Designing an antibody Fv against a tRNA methyltransferase

The surface that the antibody covers on this tRNA methyltransferase, or perhaps one domain of it, is mostly helical. It brings together residues from both ends of the sequence, with aliphatic and aromatic side chains among polar and charged ones.

Target sequence: MNSIMQQLVNQKVNSLTAGELMQLSSQYQIPLTKEQAEGVINVLREEQIDVGNADQVNKIIQKLQTEVDPHVSSIVTQLLQQFGHFL

Starting antibody: VH: QVQLQQSGPRLVRPSQTLSLTCAISGDSSSTRVIIFSWIRQSPSRGLEWLGRTYSYPLVPDDYAVSVKSRITVNPDTSRNQFTLQLNSVTPEDTALYYCARLLLREEYKSYVMQYWGQGTLVTVSS VL: QSALTQPASVSGSPGQSITISCTGTSSEIGDKHAVSWYQQHPDKAPKVLLYEVSKRPSGVSSRFSGSKSGNTASLTISGLQAEDQADYHCSSSIVGYETVFGGGTKLTVL

In silico complex, binder last:
């Protein structure tokens, strides 16, 4: 589904800061350290992201696993499964 | 049938935080993202939109510029429930507060406030 | 930011038709933008009366109709009835923008 919701998610993902990610992780009880949050943002800022592009998303998940840690990669995978389920 | 039930205190002292909760029931379509707004009403300003939030964390919230520095709307990701927090209140925040569940219309790229809560009158005074 | 402009009050007799206007900027209610109308009886929450300019939700009488020309939307109530006495609010709620309401119109049925 390419919808207004996908466009809004892309906007958030492409503008997200480490501080905002720490706030979100706290609200959703997702255990991220400051170092993990900074690592995630560093990976996300390497290119413009379209969450509807499965190949790009899989590449990002692999980078998070190797450049940050496998725990972060698994959390991102769960969020993307929730996105497809909710949208 | 979708119903919105509001709860929270009716009297708040100046400089404190106003906290209200809105719960949605009767909606078996909870497999989709829920879109929520807070609106307040006063005799001097009429209906005033405060903000909009989503039940999915990667969709950005939107807040009215007039309250953006003082407001947070927090969804409960495991429930059909949303909380408004308005910090540093003054008597000018005295109003009847409504929550609303929104319908997103993709063709017109617009929202409709489809279901409204019953309203909670909040007075801010010493 | 700025409120949409509505007349403060309108009155009519039973059986008459009345029209309530709602004017904004082109970015609020211009071409391709939706406008909604909400009816509010005393001490009640608003309820959606019309959406997308002229569409009626299930349960809303066909006596209520809507139109838009330029930057002005109109709500028309035909066959006015005593229970139509209420406040009427227009609204523009576009993705990417703040939601704005009109100042509201009090309809009195004489």
């Amino acid at each position: 589904m390419n919808s207004i919701m996908q466009q809004l998610v892309n906007q958030k993902v492409n503008s997200l800061t480490a501080g905002e990610l720490m706030q979100l992780s706290s609200q959703y009880q997702i255990p991220l350290t400051k170092e993990q949050a900074e690592g995630v943002i560093n990976v996300l800022r390497e290119e413009q992201i379209d969450v509807g592009n499965a190949d790009q998303v899989n590449k990002i998940i692999q980078k998070l696993q190797t450049e940050v840690d496998p725990h972060v990669s698994s959390i991102v995978t769960q969020l993307l499964q929730q996105f497809g389920h909710f949208l | 049938q979708v119903q919105l039930q509001q709860s929270g205190p009716r009297l708040v002292r100046p400089s404190q935080t106003l906290s209200l909760t809105c719960a949605i029931s009767g909606d078996s379509s909870s497999t989709r993202v829920i879109i929520f707004s807070w609106i307040r009403q006063s005799p001097s300003r009429g209906l005033e939109w405060l903000g909009r939030t989503y039940s999915y964390p990667l969709v950005p919230d939107d807040y009215a510029v007039s309250v953006k520095s003082r407001i947070t709307v927090n969804p409960d990701t495991s429930r059909n429930q949303f909380t408004l927090q308005l910090n540093s209140v003054t008597p000018e925040d005295t109003a009847l507060y409504y929550c609303a569940r929104l319908l997103l219309r993709e063709e017109y790229k617009s929202y409709v406030m489809q279901y409204w809560g019953q309203g909670t009158l909040v007075t801010v005074s010493s | 930011q700025s409120a949409l402009t509505q007349p403060a009050s309108v009155s009519g007799s039973p059986g008459q038709s009345i029209t309530i206007s709602c004017t904004g900027t082109s970015s609020e209610i211009g071409d391709k933008h939706a406008v909604s109308w909400y009816q509010q009886h005393p001490d009640k929450a608003p309820k959606v009366l019309l959406y997308e300019v002229s569409k009626r939700p299930s349960g809303v009488s066909s006596r209520f109709s809507g139109s838009k020309s330029g930057n002005t939307a109109s709500l028309t109530i035909s066959g006015l009835q005593a229970e139509d006495q209420a406040d009427y609010h227009c609204s523009s709620s576009i993705v990417g923008y703040e939601t704005v309401f009109g100042g509201g119109t009090k309809l009195t049925v004489l």

Antibody residues carry H: or L: for the heavy or light chain, target residues have no prefix, and numbering is sequential along each chain. Every structure and outcome here is a computed prediction, with no binding measured.

At the start, CDR-H1 meets Met5, His85 and Phe86, while CDR-H2 reaches across Leu8, Lys12, Tyr28 and the helix bearing Leu79 and Phe83. CDR-H3 and CDR-L3 gather around Ile4. Each mutant is compared with the reference, the best design up to that point.

1. What does H:Arg32Met/H:Val33Met do in CDR-H1? It outperforms the starting design in silico and becomes the reference. Position 32 only grazes Phe86, before and after. H:Met33 keeps valine's contacts with Met5 and Phe86 and adds Phe83, although H:Tyr54 leaves Leu8 and H:Thr77 leaves Tyr28. A longer, flexible nonpolar side chain plausibly suits this hydrophobic cluster, but neither mutation is tested alone.

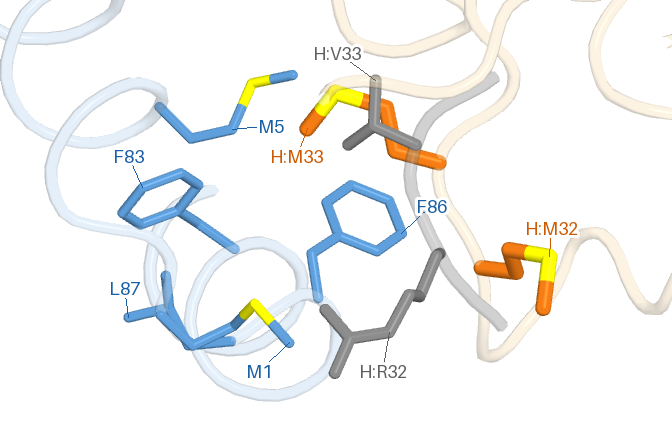
H:Arg32Met/H:Val33Met near Met5, Phe83 and Phe86, with old side chains gray, new ones orange and target residues blue. In every panel, a dashed line is a polar contact in that particular model; the text goes by what most predictions agree on, which may be fewer bonds.

2. How does H:Tyr56Arg/H:Leu58Pro/H:Pro60Leu fare in CDR-H2? It underperforms badly in silico. In the reference, H:Tyr56 lies against Val9, Leu79, Gln82, Phe83 and Phe86 and hydrogen-bonds to the Leu79 backbone. H:Leu58 meets Leu79, and H:Pro60 meets Leu8 and Lys12. The mutant cannot be placed reliably, perhaps because arginine brings charge into largely nonpolar surroundings, or because moving a proline reshapes the loop.

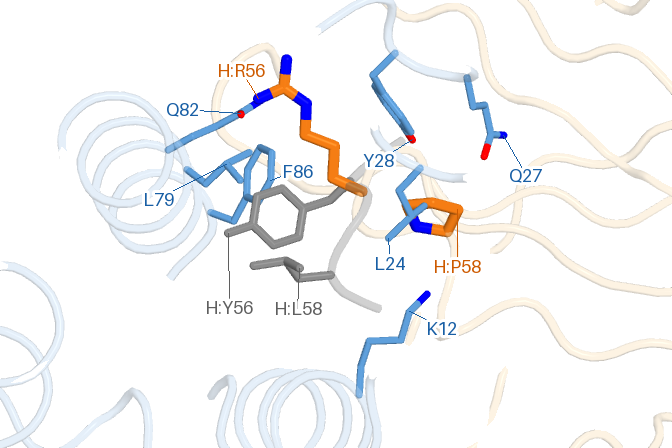
H:Tyr56Arg/H:Leu58Pro laid onto the reference pose, near Tyr28, Leu79, Gln82 and Phe86.

3. What about H:Met33Phe/H:Pro57Trp/H:Lys109Leu? In silico it underperforms by a wide margin, and its position on the target is uncertain. The reference sets H:Met33 against Met5, Phe83 and Phe86, H:Pro57 against Tyr28 and Leu79, and H:Lys109 against Ile4. The replacements are hydrophobic like these partners, but the large rings may not fit.

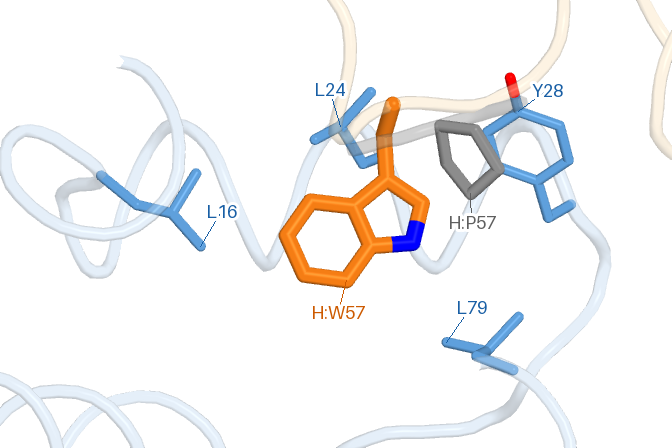
H:Pro57Trp beside Leu16, Leu24, Tyr28 and Leu79.

4. Where does H:Tyr56Lys/H:Val59Leu/H:Pro60Leu take us? To a mutant that greatly underperforms in silico, with no dependable pose. H:Val59 normally touches Met5 and Leu8, next to H:Pro60 on Leu8 and Lys12. Lysine replaces the ring that lies against Phe83 and Phe86 with a charged chain, a likely cost, though either leucine could contribute.

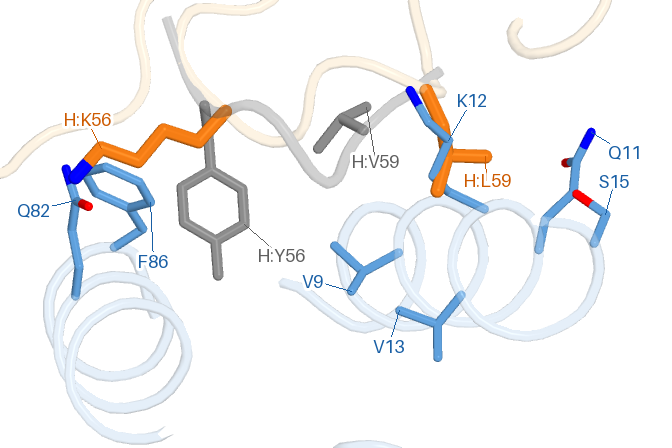
H:Tyr56Lys/H:Val59Leu overlaid on the reference pose, with Val9, Lys12, Gln82 and Phe86.

5. What follows from H:Met32Phe/H:Leu58Ile/H:Arg105Lys? The mutant underperforms severely in silico and cannot be positioned with confidence. H:Met32 and H:Arg105 only brush Phe86 and Ile4, respectively, whereas H:Leu58 rests on Leu79. Isoleucine branches nearer the backbone and might disturb that fit, but the contacts do not explain so large a loss.

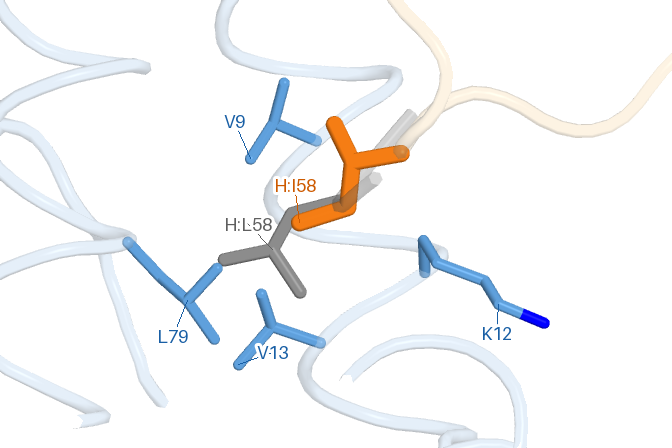
H:Leu58Ile with Val9, Lys12, Val13 and Leu79.

6. What happens with H:Glu106Ser/L:Val95Met, in CDR-H3 and CDR-L3? It underperforms heavily in silico. H:Glu106 contacts Asn2 and Ile4 and hydrogen-bonds to Ser3 and to the backbone of Ser3 and Ile4. Serine merely rests against Ile4. Light-chain position 95 trades Ile4 for Gln7 and Gln11 while keeping Leu8. The antibody shifts, and H:Met33 loses Phe86 and gains Leu8. Either change in side-chain length may unsettle its seating near the target's N-terminus.

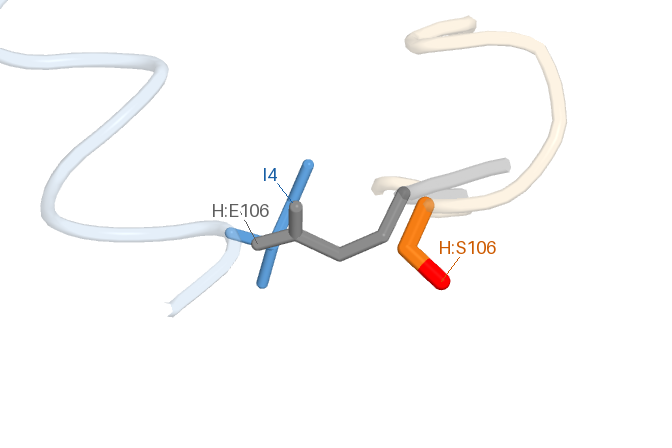
H:Glu106Ser beside Ile4, with the reference antibody laid onto the new pose.

7. How does H:Ile35Arg/H:Leu58Asn/H:Pro60Asn compare? In silico it underperforms the reference by far, and no trustworthy complex emerges. H:Ile35 on Met5, H:Leu58 on Leu79, and H:Pro60 on Leu8 and Lys12 all give way to charged or polar residues. These probably pay to shed water and gain little against mostly nonpolar partners.

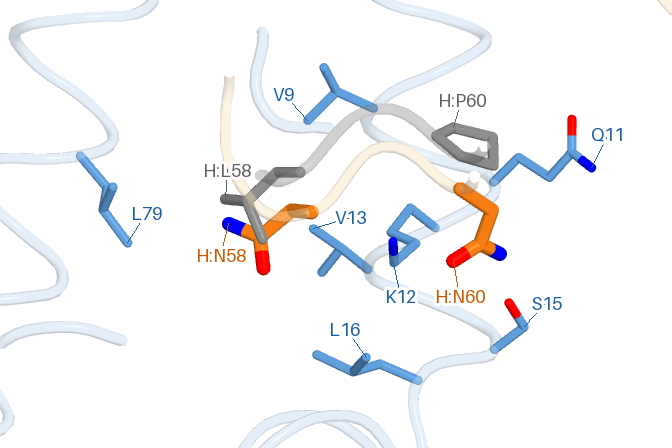
H:Leu58Asn/H:Pro60Asn placed on the reference pose, near Val9, Lys12 and Leu79.

8. And H:Thr31Ser/H:Pro60Trp/L:Tyr97Ser? It outperforms by a wide margin in silico, and all three mutations pass into the new reference. Where proline meets Leu8 and Lys12, H:Trp60 spreads over Lys12, Ser15, Leu16 and Glu20 and hydrogen-bonds to Ser15. An indole offers both a broad face and a hydrogen-bond donor, which suits this mixed patch. Position 31 stays marginal, now skimming His85 as well as Phe86, and light-chain position 97 has no lasting contact in either form. Tryptophan is thus the likeliest cause, though it is not isolated.

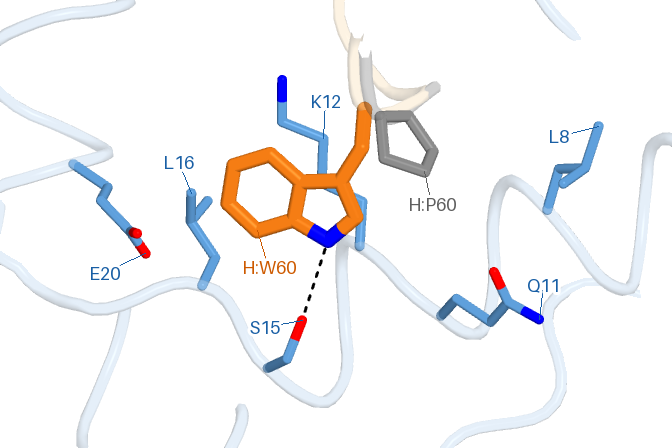
H:Pro60Trp among Leu8, Lys12, Ser15, Leu16 and Glu20.

9. What does H:Leu58Gln/H:Tyr111Trp bring? It underperforms the new reference sharply in silico, and its placement is unresolved. Glutamine puts an amide where leucine meets Leu79, and tryptophan enlarges a residue that scarcely reaches Leu8. Losing the leucine's nonpolar fit may matter, as may extra bulk in CDR-H3.

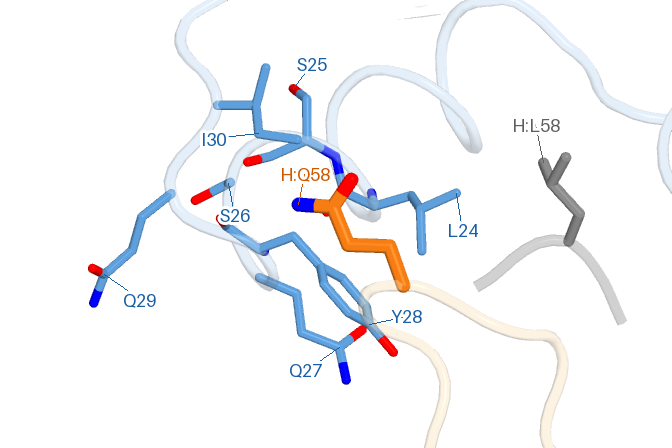
H:Leu58Gln superimposed on the reference pose, near Leu24, Gln27 and Tyr28.

10. What if we make H:Val59Phe/H:Leu104Ile? The result greatly underperforms in silico, without a reliable pose. In the reference, H:Val59 sits against Leu8, and H:Leu104 against Ile4 and Met5. Both positions stay hydrophobic, which suggests that size or branching matters at one or both.

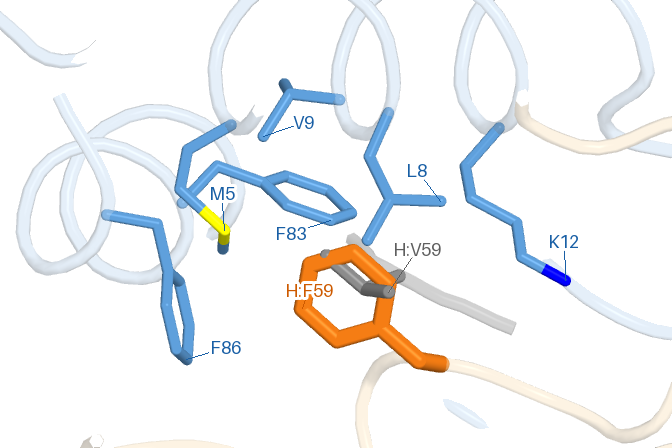
H:Val59Phe with Met5, Leu8, Val9, Phe83 and Phe86.

11. How does H:Tyr56Val/H:Trp60Asp turn out? It underperforms steeply in silico. Valine keeps Phe83 but gives up Gln82, Phe86 and the hydrogen bond to the Leu79 backbone. Aspartate keeps only Lys12, forming a salt bridge with it. Elsewhere, the H:Pro57 backbone loses its hydrogen bond to Lys12, while H:Glu106 gains hydrogen bonds to Ser3. The new polar interactions apparently cannot make up for what the aromatic side chains provide.

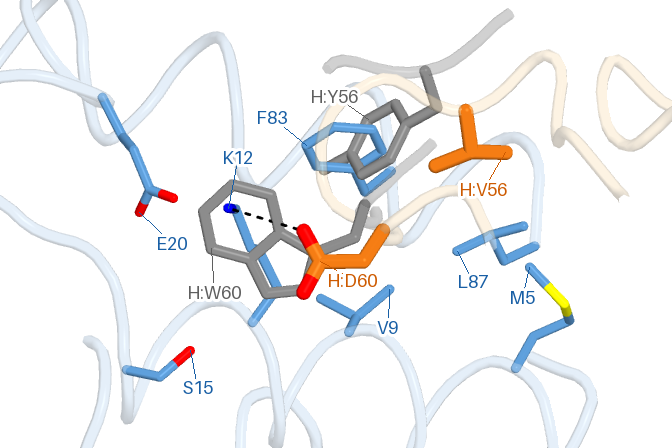
H:Tyr56Val/H:Trp60Asp near Lys12, Ser15, Glu20 and Phe83.

12. What should we expect of H:Trp60Leu/L:Val95Ile? In silico it underperforms badly, and the complex is too uncertain to interpret. Leucine cannot donate the side-chain hydrogen bond to Ser15 and is probably too small to cover Lys12, Leu16 and Glu20 together. Isoleucine also adds bulk where L:Val95 meets Ile4, so the blame may be shared.

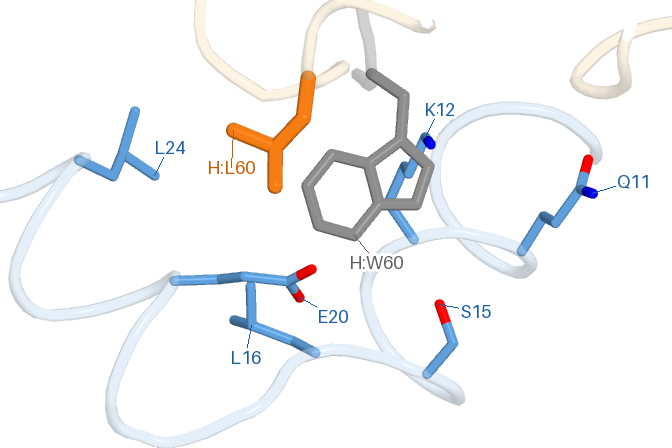
H:Trp60Leu beside Lys12, Ser15, Leu16 and Glu20.

13. What is the effect of H:Ser31Met/H:Leu104Asp? This pair underperforms by a large margin in silico. Position 31 loses its faint contact with His85 and Phe86, and position 104 lets go of Ile4 and Met5. The pose moves: H:Met33 leaves Met5, and H:Tyr56 picks up Met5 while losing Gln82 and its bond to Leu79. A carboxylate is probably unwelcome against Ile4 and Met5, which could drive the rearrangement.

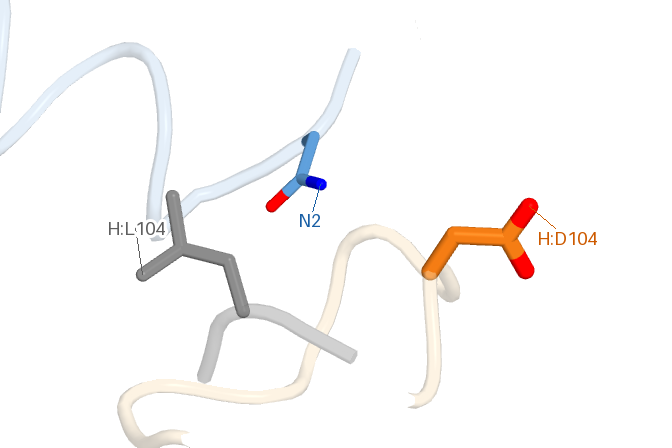
H:Leu104Asp near Asn2, with the reference antibody overlaid on the new pose.

14. Where does H:Met32Leu/H:Leu58Val/H:Lys109Phe land? It underperforms severely in silico, with no convincing placement. H:Met32 hardly reaches Phe86, while H:Leu58 contacts Leu79 and H:Lys109 contacts Ile4. Valine may be too short, or phenylalanine too rigid to stand in for lysine's flexible chain. The contacts cannot settle which.

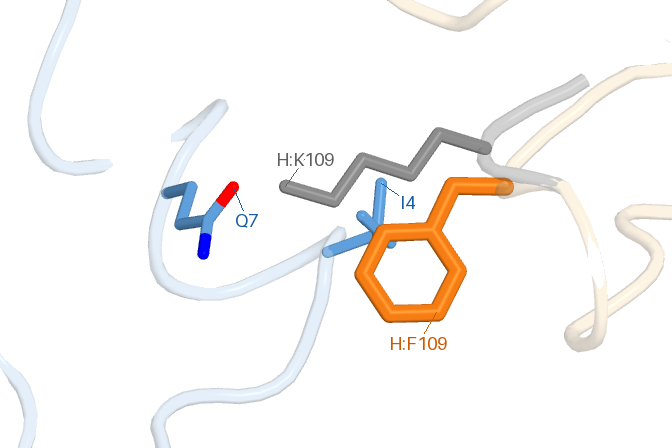
H:Lys109Phe laid onto the reference pose, beside Ile4 and Gln7.

15. What comes of H:Tyr54Lys/H:Leu104Asp? In silico the mutant underperforms heavily, and its pose is in doubt. H:Tyr54 lies on Leu8, and H:Leu104 on Ile4 and Met5, so both mutations put charge where the partners are nonpolar. That suggests the same mismatch as in mutant 13, although the aspartate again has company.

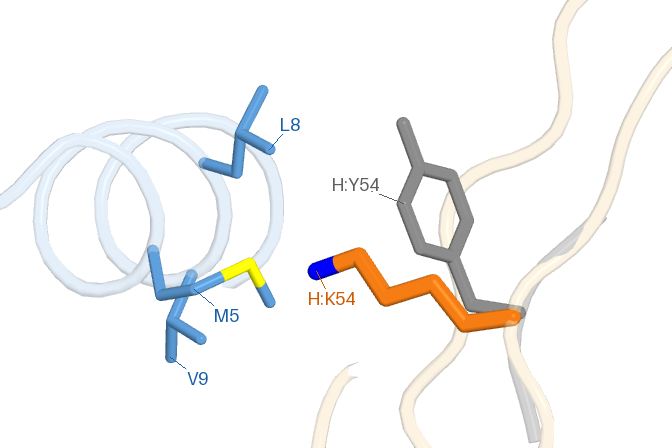
H:Tyr54Lys set on the reference pose, with Met5, Leu8 and Val9.

16. How does H:Met33Val/H:Pro57Val/H:Trp60Pro perform? It greatly underperforms in silico. H:Val33 still meets Met5 and Phe86, and H:Val57 retains Leu24, Tyr28 and the hydrogen bond from its backbone to Lys12. H:Val59 even gains Met5. H:Pro60, however, returns to Leu8 and Lys12, abandoning Ser15, Leu16 and Glu20. That is the most visible loss and the probable cause, though the valines may contribute.

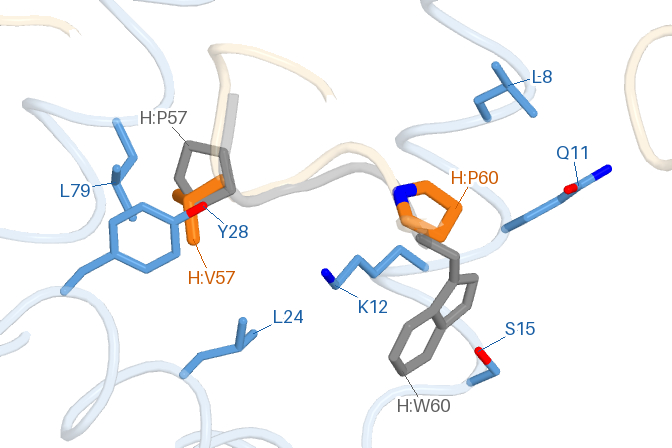
H:Pro57Val/H:Trp60Pro near Leu8, Lys12, Ser15, Leu24 and Tyr28.

The best design overall is mutant 8, which carries H:Thr31Ser/H:Arg32Met/H:Val33Met/H:Pro60Trp/L:Tyr97Ser. It far outperforms the start in silico, and its interface is predicted with confidence.

Final antibody: VH: QVQLQQSGPRLVRPSQTLSLTCAISGDSSSSMMIIFSWIRQSPSRGLEWLGRTYSYPLVWDDYAVSVKSRITVNPDTSRNQFTLQLNSVTPEDTALYYCARLLLREEYKSYVMQYWGQGTLVTVSS VL: QSALTQPASVSGSPGQSITISCTGTSSEIGDKHAVSWYQQHPDKAPKVLLYEVSKRPSGVSSRFSGSKSGNTASLTISGLQAEDQADYHCSSSIVGSETVFGGGTKLTVL

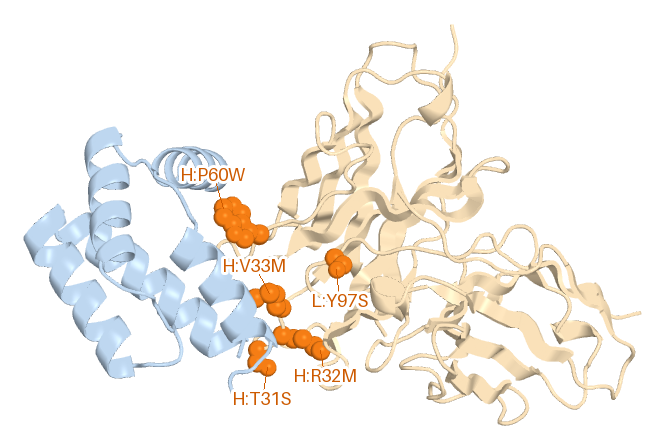
The whole final complex, with the target pale blue, the antibody pale orange and side chains that differ from the start as orange spheres.

So what does this target want from a binder? The predictions favor an interface led by CDR-H2, with H:Trp60 covering Lys12, Ser15, Leu16 and Glu20, and H:Tyr56 lying against Gln82, Phe83 and Phe86. Each pairs an aromatic surface with a hydrogen bond, to Ser15 and the Leu79 backbone respectively. Around them, H:Tyr54 and H:Val59 cover Leu8, the compact H:Pro57 meets Leu24 and Tyr28, and H:Leu58 meets Leu79. The predictions also favor a flexible nonpolar H:Met33 against Met5 and Phe86, and an aliphatic H:Leu104 against Ile4 and Met5, with H:Glu106, H:Lys109 and L:Val95 around Ile4.

They argue against smaller side chains at H:60, losing the ring at H:56, and new charged or polar groups facing Ile4, Met5, Leu8 or Leu79. Hydrophobicity alone does not appear sufficient, since mutants that alter bulk or branching also fare poorly. Because every mutant combines mutations, these preferences at single positions remain inferences about predicted binding.